The starting design was a helical minibinder of 91 residues, directed against a secretion system C-terminal sorting domain-containing protein from Bacteroidota.

Target sequence, possibly a single domain of the protein: MFYFANIFFNKTGLSDIGANKLNIQVFPNSAKTQCKVLFTCETYSDIIISLVDISGKIVCITERQKFQSGKHSVDINLEGIPDGVYIIKVLNNEQSFHQKLVISKR

Starting design: SDEEEVIRLLIELIRAVKKKDAEKAIKTLRRLARIDRRIAKEVARIFKSEGSPKLLIRRLYGVLYNHLKERRGYSEEEALEFIDKARKKLQ

The predicted pose of the binder on its target:
Amino acid sequence: MFYFANIFFNKTGLSDIGANKLNIQVFPNSAKTQCKVLFTCETYSDIIISLVDISGKIVCITERQKFQSGKHSVDINLEGIPDGVYIIKVLNNEQSFHQKLVISKR
Amino acid sequence: SDEEEVIRLLIELIRAVKKKDAEKAIKTLRRLARIDRRIAKEVARIFKSEGSPKLLIRRLYGVLYNHLKERRGYSEEEALEFIDKARKKLQ
Repeated sequence: MFYFANIFFNKTGLSDIGANKLNIQVFPNSAKTQCKVLFTCETYSDIIISLVDISGKIVCITERQKFQSGKHSVDINLEGIPDGVYIIKVLNNEQSFHQKLVISKR
Repeated sequence: SDEEEVIRLLIELIRAVKKKDAEKAIKTLRRLARIDRRIAKEVARIFKSEGSPKLLIRRLYGVLYNHLKERRGYSEEEALEFIDKARKKLQ
């Protein structure tokens, strides 16, 4: 359940490029037809990225991909996904990390 | 069971999208609608969207994930593992 985490995300204003725990950055935010998810792997990692709506349901889910250590970028296609507030969830082996995404196609 | 058949039909839909087989996708969606109208409507919205085939597949796996968790009692790990196996079979 993301209600409490959403409150913290909204209060801090750290949705921009900055010091989140995984160095996860999502831009543009707000997004229209795509966004980039930037992240840093400490070690060779399995990554799954999913888009989650406000009800907690998965809207789309990527393939499991392997990344070497270092900085990486993954493009997420948002075409056909309705306007609204979503969470980008990044699962890195055993840990999941979250970042708010606003989709506004106008 | 109906829940098991939904899984089979969702995988068949994903296969049809990967093969660009519109006729098979429509037939499968009609079968799905007879079993679970709510999921069938969600899939129909996905098919009507402007998304690429890659995005459609990612969205259909999202539908499958949610079904496994909500109706089949899967944990997140179990659902993700099921999806991994399904993706490998369909490659």

The binder lay against the target mainly through helices 4 and 5. On helix 4, L55 rested on target C60, N77 and E79, while R58 shared a backbone hydrogen bond with target I61 and a salt bridge with target E63. Further along, Y65 and N66 met target I58, and E70 paired with target K57. Helix 5 set L80 against target I48 and formed salt bridges from E76, D84 and R87 to target K89, R64 and E63, respectively.

All structures and outcomes described here were predicted by computer rather than measured in an experiment. Each variant was built on the running best and compared with it.

## Variant 1: G51K, K54R and R58H

Together, G51K, K54R and R58H greatly reduced predicted binding. Binder G51 and K54 had only grazed the target, whereas R58 had engaged target I61, T62 and E63. The shorter, mostly neutral histidine may have suited that stretch poorly, but the variant could not be placed reliably and no single mutation could be blamed.

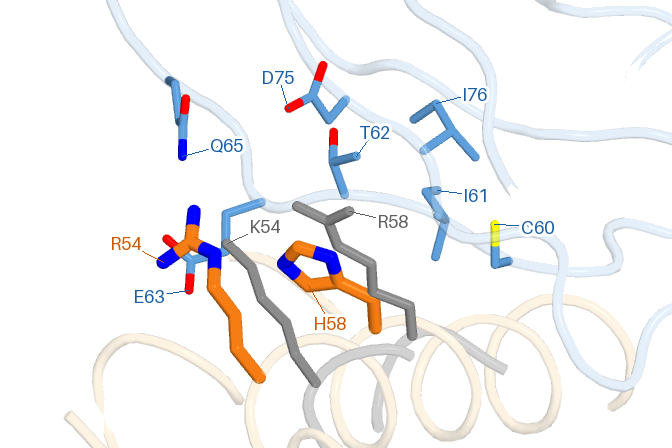
Binder R58H and K54R near target I61, T62 and E63, with old side chains in gray, new ones in orange and target residues in blue. Each close-up shows one of several predicted models, with close polar atoms joined by dashes; the description keeps to bonds found in a majority of the models.

## Variant 2: E81D and I83L

The pair E81D and I83L improved predicted binding, and both were carried forward. Neither helix 5 position had been in steady contact before. Binder L83 now lay against target I61 and D81 brushed target R64, although R87 lost its hydrogen bond to the target I61 backbone. Leucine branches further from the backbone than isoleucine and may have reached this hydrophobic residue more easily, though its contribution was not isolated.

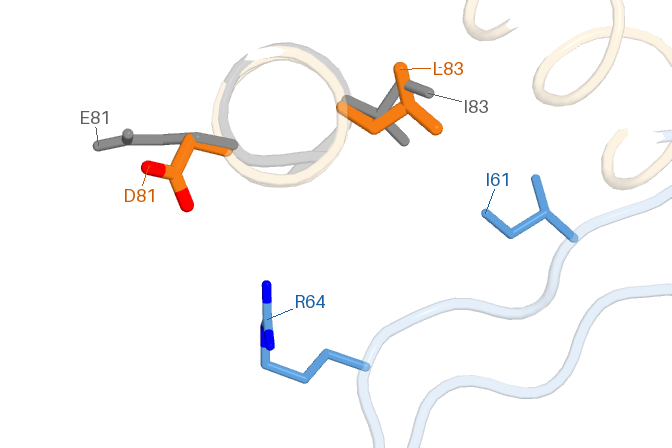
Binder I83L and E81D beside target I61 and R64.

## Variant 3: L55Q, Y65N and E70D

The predicted effect of L55Q, Y65N and E70D was strongly negative. Binder L55 had covered target C60, Y65 had leaned on target I58, and E70 had paired with target K57. No dependable binding arrangement emerged, plausibly because two packing side chains became polar amides while the acid was shortened.

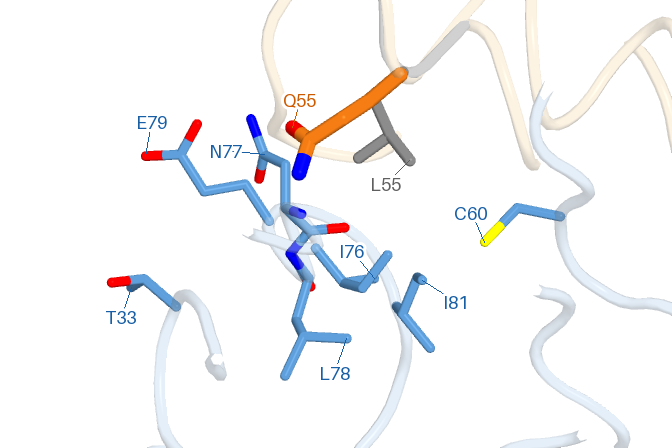
Binder L55Q, overlaid on the earlier design's pose, near target C60, N77, E79 and I81.

## Variant 4: G62I

On its own, G62I reduced predicted binding sharply. Binder G62 had sat in light contact with target I58 and I61, and with isoleucine there the binder's placement became uncertain. Although these neighbours are hydrophobic, there was probably no room for a branched side chain, and glycine may be what let helix 4 approach so closely.

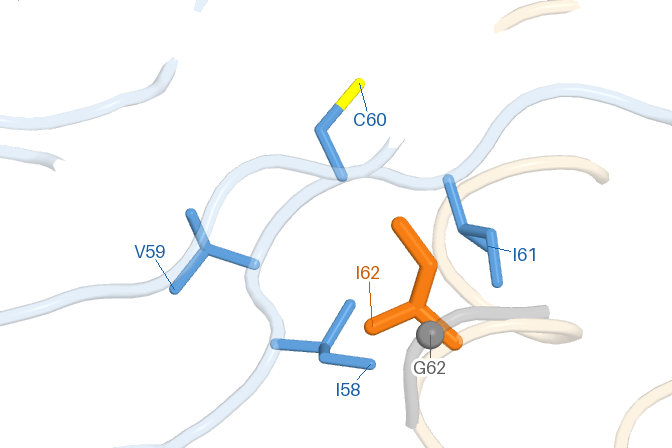
Binder G62I facing target I58, V59, C60 and I61.

## Variant 5: S49Y and R87Y

Introducing two tyrosines, S49Y and R87Y, had a large negative predicted effect. Binder S49 had nestled against target G80, while R87 had contacted target E63 and hydrogen-bonded to the T62 backbone. A bulky ring could have crowded the first site or disrupted the polar contacts at the second, but the modelled complex was too uncertain to tell.

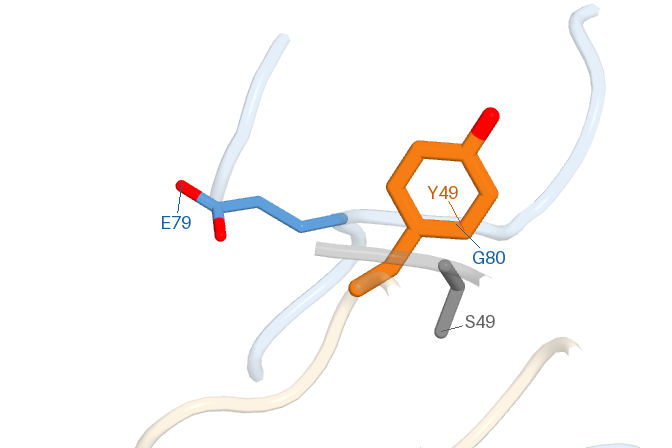
Binder S49Y next to target E79 and G80.

## Variant 6: L55M, E76D and L80E

Predicted binding was much reduced by L55M, E76D and L80E. The original binder residues had met the target around C60, K89 and I48, respectively, and the variant found no well-defined position. Placing charged glutamate opposite hydrophobic target I48 was the most obvious chemical mismatch, although the two milder substitutions may also have contributed.

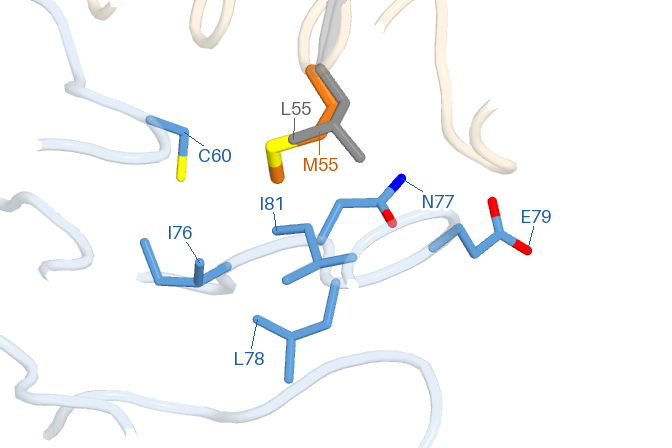
Binder L55M, superimposed on the earlier design's pose, with target C60, N77, E79 and I81.

## Variant 7: Y61T

The single mutation Y61T greatly reduced predicted binding. Threonine actually made fuller contact with target I61 than tyrosine had. Elsewhere, however, binder L55 left target C60, L83 left target I61, and R87 lost its hydrogen bond to target T62. The tyrosine may therefore have supported the arrangement of helices 4 and 5 despite scarcely touching the target itself.

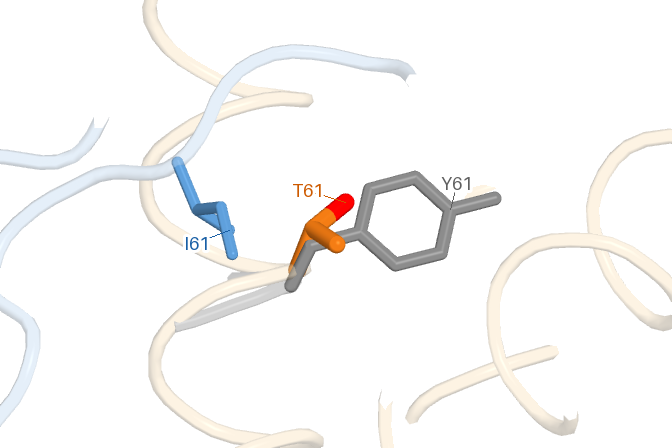
Binder Y61T opposite target I61.

## Variant 8: G62F, E70M and L83I

Combining G62F, E70M and L83I gave a strongly negative predicted effect. The mutations put a ring where glycine had approached target I58 and I61, removed the charge paired with target K57, and reverted the leucine resting on target I61. The new contacts could not be established, but crowding at binder position 62 would agree with the result for G62I.

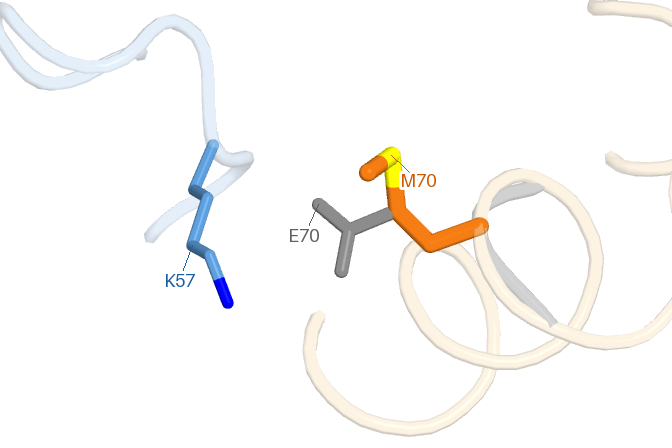
Binder E70M, laid onto the earlier design's pose, beside target K57.

## Variant 9: E50K

The charge reversal E50K improved predicted binding and joined the running best. Both before and after, this binder loop residue only skimmed target E79 and G80, so no new contact explained the gain. Replacing a negative charge with a positive one near acidic target E79 probably made the electrostatics more favourable, which does not require a salt bridge.

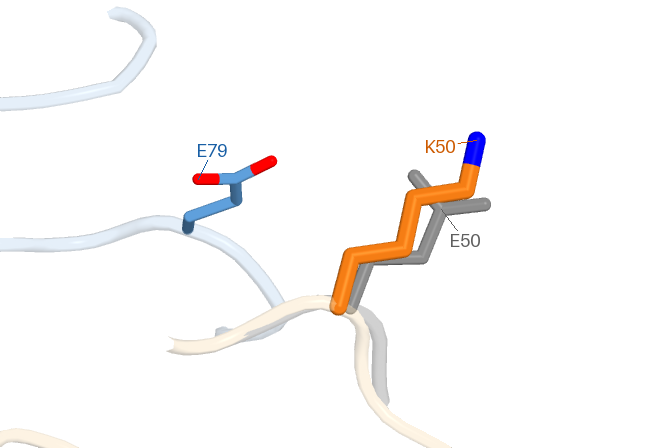
Binder E50K near target E79.

## Variant 10: A40G

With A40G, predicted binding was essentially unchanged, and the mutation was not kept. Neither alanine nor glycine at this helix 3 position made steady contact with the target, consistent with a site that contributed little to the interface.

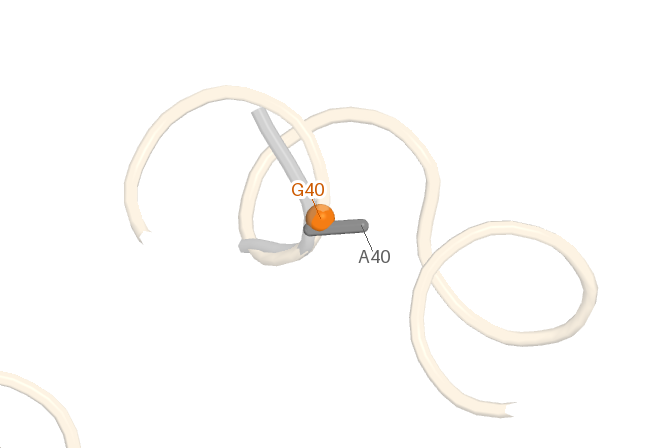
Binder A40G, with no target residue close enough to be drawn.

## Variant 11: D84S and R87E

D84S and R87E together reduced predicted binding severely. Serine gave up the salt bridge to target R64. Glutamate lost the hydrogen bond to the target T62 backbone and brought a like charge against target E63. Binder R58 also lost its salt bridge to that residue, while gaining a hydrogen bond to the target I61 backbone. The likely cause was poorer charge matching along this target loop.

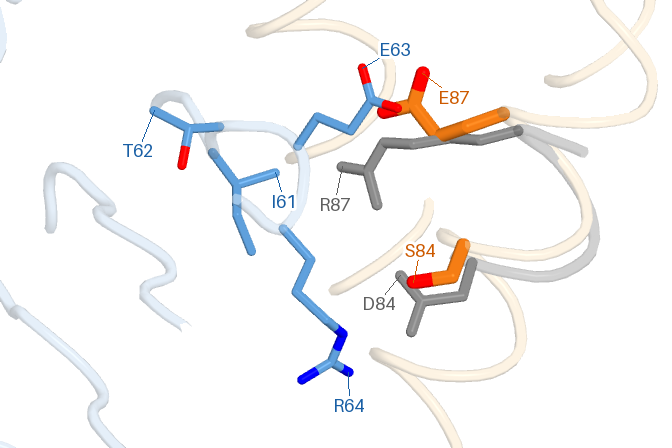
Binder R87E and D84S alongside target T62, E63 and R64.

## Variant 12: I26E, G51A and R59M

The predicted effect of I26E, G51A and R59M was positive, and all three entered the running best. Binder position 26 still made no steady contact, and A51 lightly touched target G80 as well as E79. M59 exchanged arginine's hydrogen bond to the target G80 backbone for glancing contacts with target V59, C60 and G80. Meanwhile, binder L55 shifted from target E79 to I81. A better hydrophobic match may explain the gain, though no one mutation could be credited.

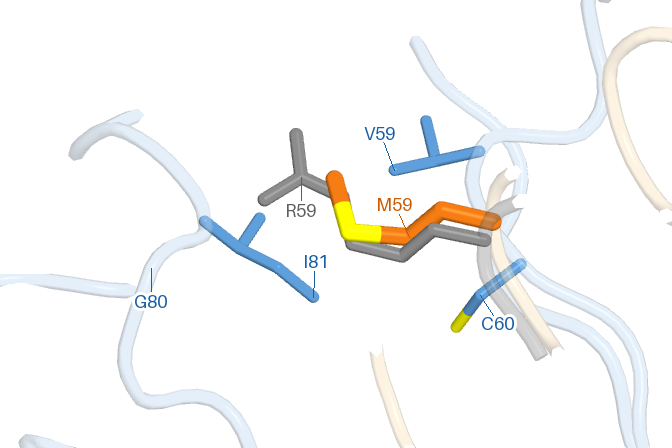
Binder R59M among target V59, C60, G80 and I81.

## Variant 13: K50P, L55F and N66Q

K50P, L55F and N66Q left predicted binding greatly reduced. Proline lay against target E79 without lysine's charge, and phenylalanine met target I76 and N77 instead of C60 and I81. Glutamine kept the hydrogen bond to the target I58 backbone but no longer packed against that residue. Contacts of binder S49, R58 and M59 changed too, suggesting a wider rearrangement whose new interactions did not make up for those lost.

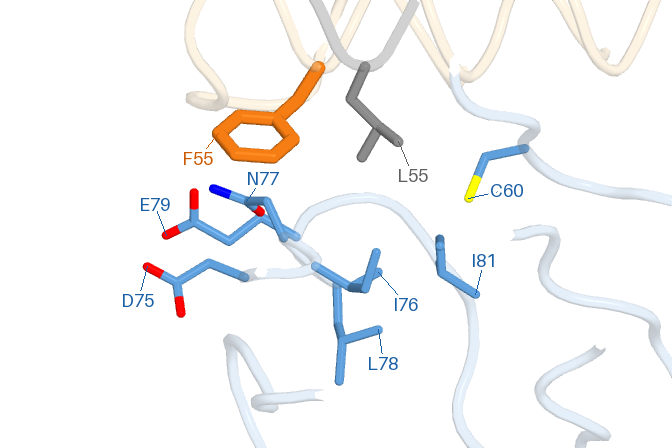
Binder L55F with target C60, I76, N77 and I81.

## Variant 14: G62F and R87H

Pairing G62F with R87H had a large negative predicted effect, and the binder could no longer be positioned with confidence. Phenylalanine probably did not fit where glycine had approached target I58 and I61. Histidine may also have been too short to reproduce arginine's hydrogen bond to the target T62 backbone.

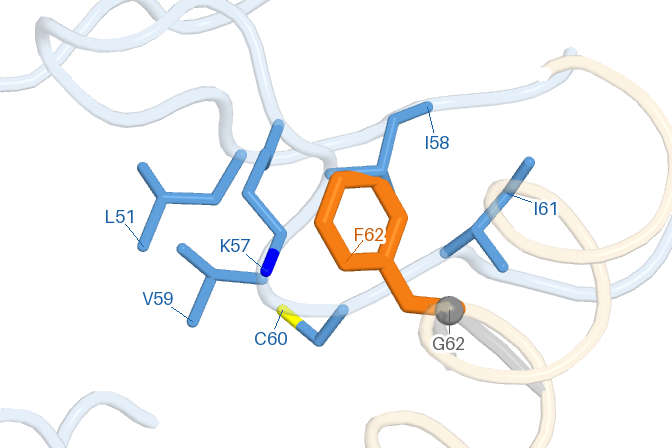
Binder G62F, overlaid on the earlier design's pose, near target I58, V59, C60 and I61.

## Variant 15: S49A

S49A left predicted binding about the same, so the running best retained serine. Alanine rested on target G80 just as serine had, suggesting that a small side chain was sufficient and the hydroxyl dispensable.

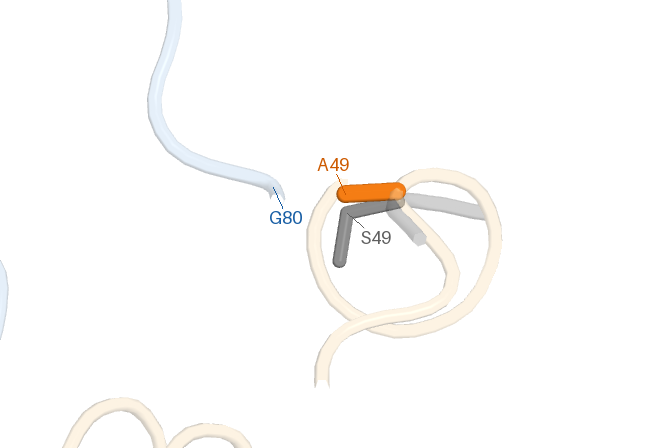
Binder S49A beside target G80.

## Variant 16: N66R

Predicted binding was reduced by N66R. Asparagine had contacted target K57 and I58 and hydrogen-bonded to the backbone of the latter, whereas arginine kept only the K57 contact. The compact amide appeared better shaped for this loop, and a positive charge beside the target lysine may have added a penalty.

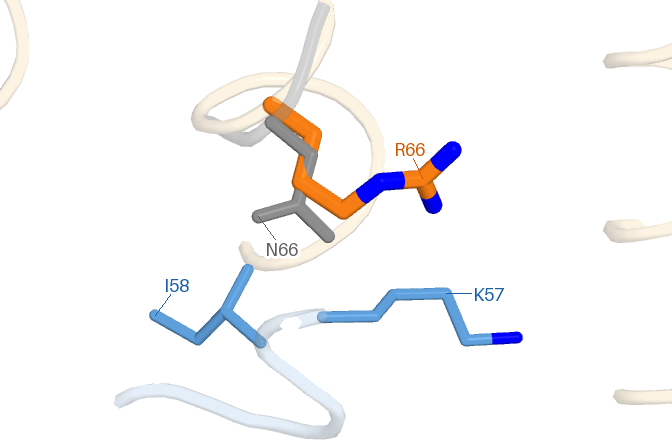
Binder N66R next to target K57 and I58.

## Variant 17: R58I

The mutation R58I had a negative predicted effect. Isoleucine preserved the backbone hydrogen bond with target I61 and the packing against I61 and T62, and added target C60, but could not form the salt bridge to target E63. Binder Y65 and R87 also gained contacts with target I61. These mixed changes did not clearly explain the result, although a side chain branched next to the backbone may have fitted awkwardly here.

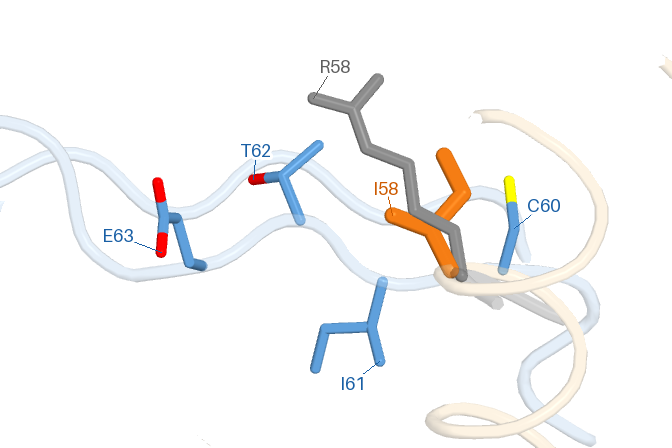
Binder R58I facing target C60, I61, T62 and E63.

## Variant 18: E42D and R58Q

After E42D and R58Q, predicted binding was effectively unchanged, and neither was adopted. Binder position 42 had no steady contact in either form. Glutamine kept the backbone hydrogen bond and packing with target I61 while losing the T62 contact and the E63 salt bridge. That bridge thus seemed dispensable, and the cost of R58I more likely reflected isoleucine's shape or lack of polarity.

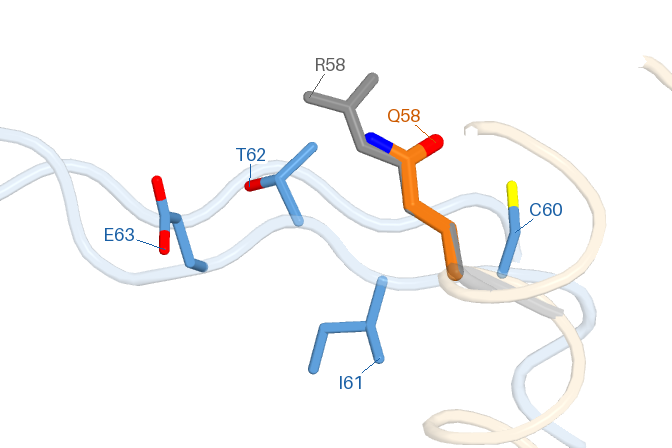
Binder R58Q near target C60, I61, T62 and E63.

## Variant 19: Y61L, L83A and R87G

Shrinking three side chains through Y61L, L83A and R87G strongly reduced predicted binding. Binder L61 still only brushed target I61, but A83 and G87 lost their hold on target I61, T62 and E63, and N66 stopped packing against target I58. New hydrogen bonds from binder D84 and K88 to the target R64 backbone apparently did not compensate.

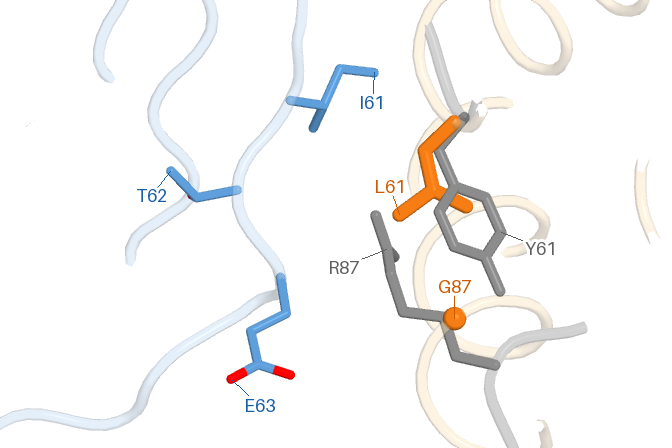
Binder R87G and Y61L with target I61, T62 and E63.

## The final design and the target's preferences

The best design overall was variant 12, which carried I26E, E50K, G51A, R59M, E81D and I83L. Its predicted binding was greatly improved over the start, and its interface was modelled with confidence.

Final design: SDEEEVIRLLIELIRAVKKKDAEKAEKTLRRLARIDRRIAKEVARIFKSKASPKLLIRMLYGVLYNHLKERRGYSEEEALDFLDKARKKLQ

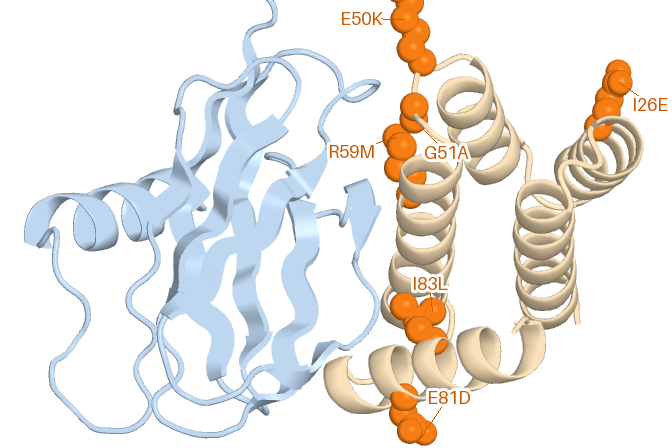
The final complex, with the target in pale blue, the binder in pale orange and side chains that differ from the start as orange spheres.

The predictions favoured a close, largely hydrophobic fit along target I58 to I61. On binder helix 4, this meant leucine at 55 against target C60 and I81, glycine at 62, tyrosine at 65 against target I58, and asparagine at 66 to reach that residue's backbone. Tyrosine was preferred to threonine at binder position 61, while position 58 accepted a flexible polar residue, arginine or glutamine. On helix 5, leucines at 80 and 83 covered target I48 and I61.

Around this core, the favoured designs matched charges, with binder K50 near target E79, E76 opposite target K89, D84 opposite target R64, and R87 beside target T62 and E63. Serine or alanine served at binder position 49. Apart from positions 49, 50, 58, 61, 62 and 66, these preferences rested on combined mutations and were less certain.

The predictions argued against bulk at binder position 62, isoleucine at 58 and arginine at 66. More tentatively, they disfavoured acids facing target I48 or E63, replacing the leucine at binder position 55, and trimming the side chains through which helix 5 met the target.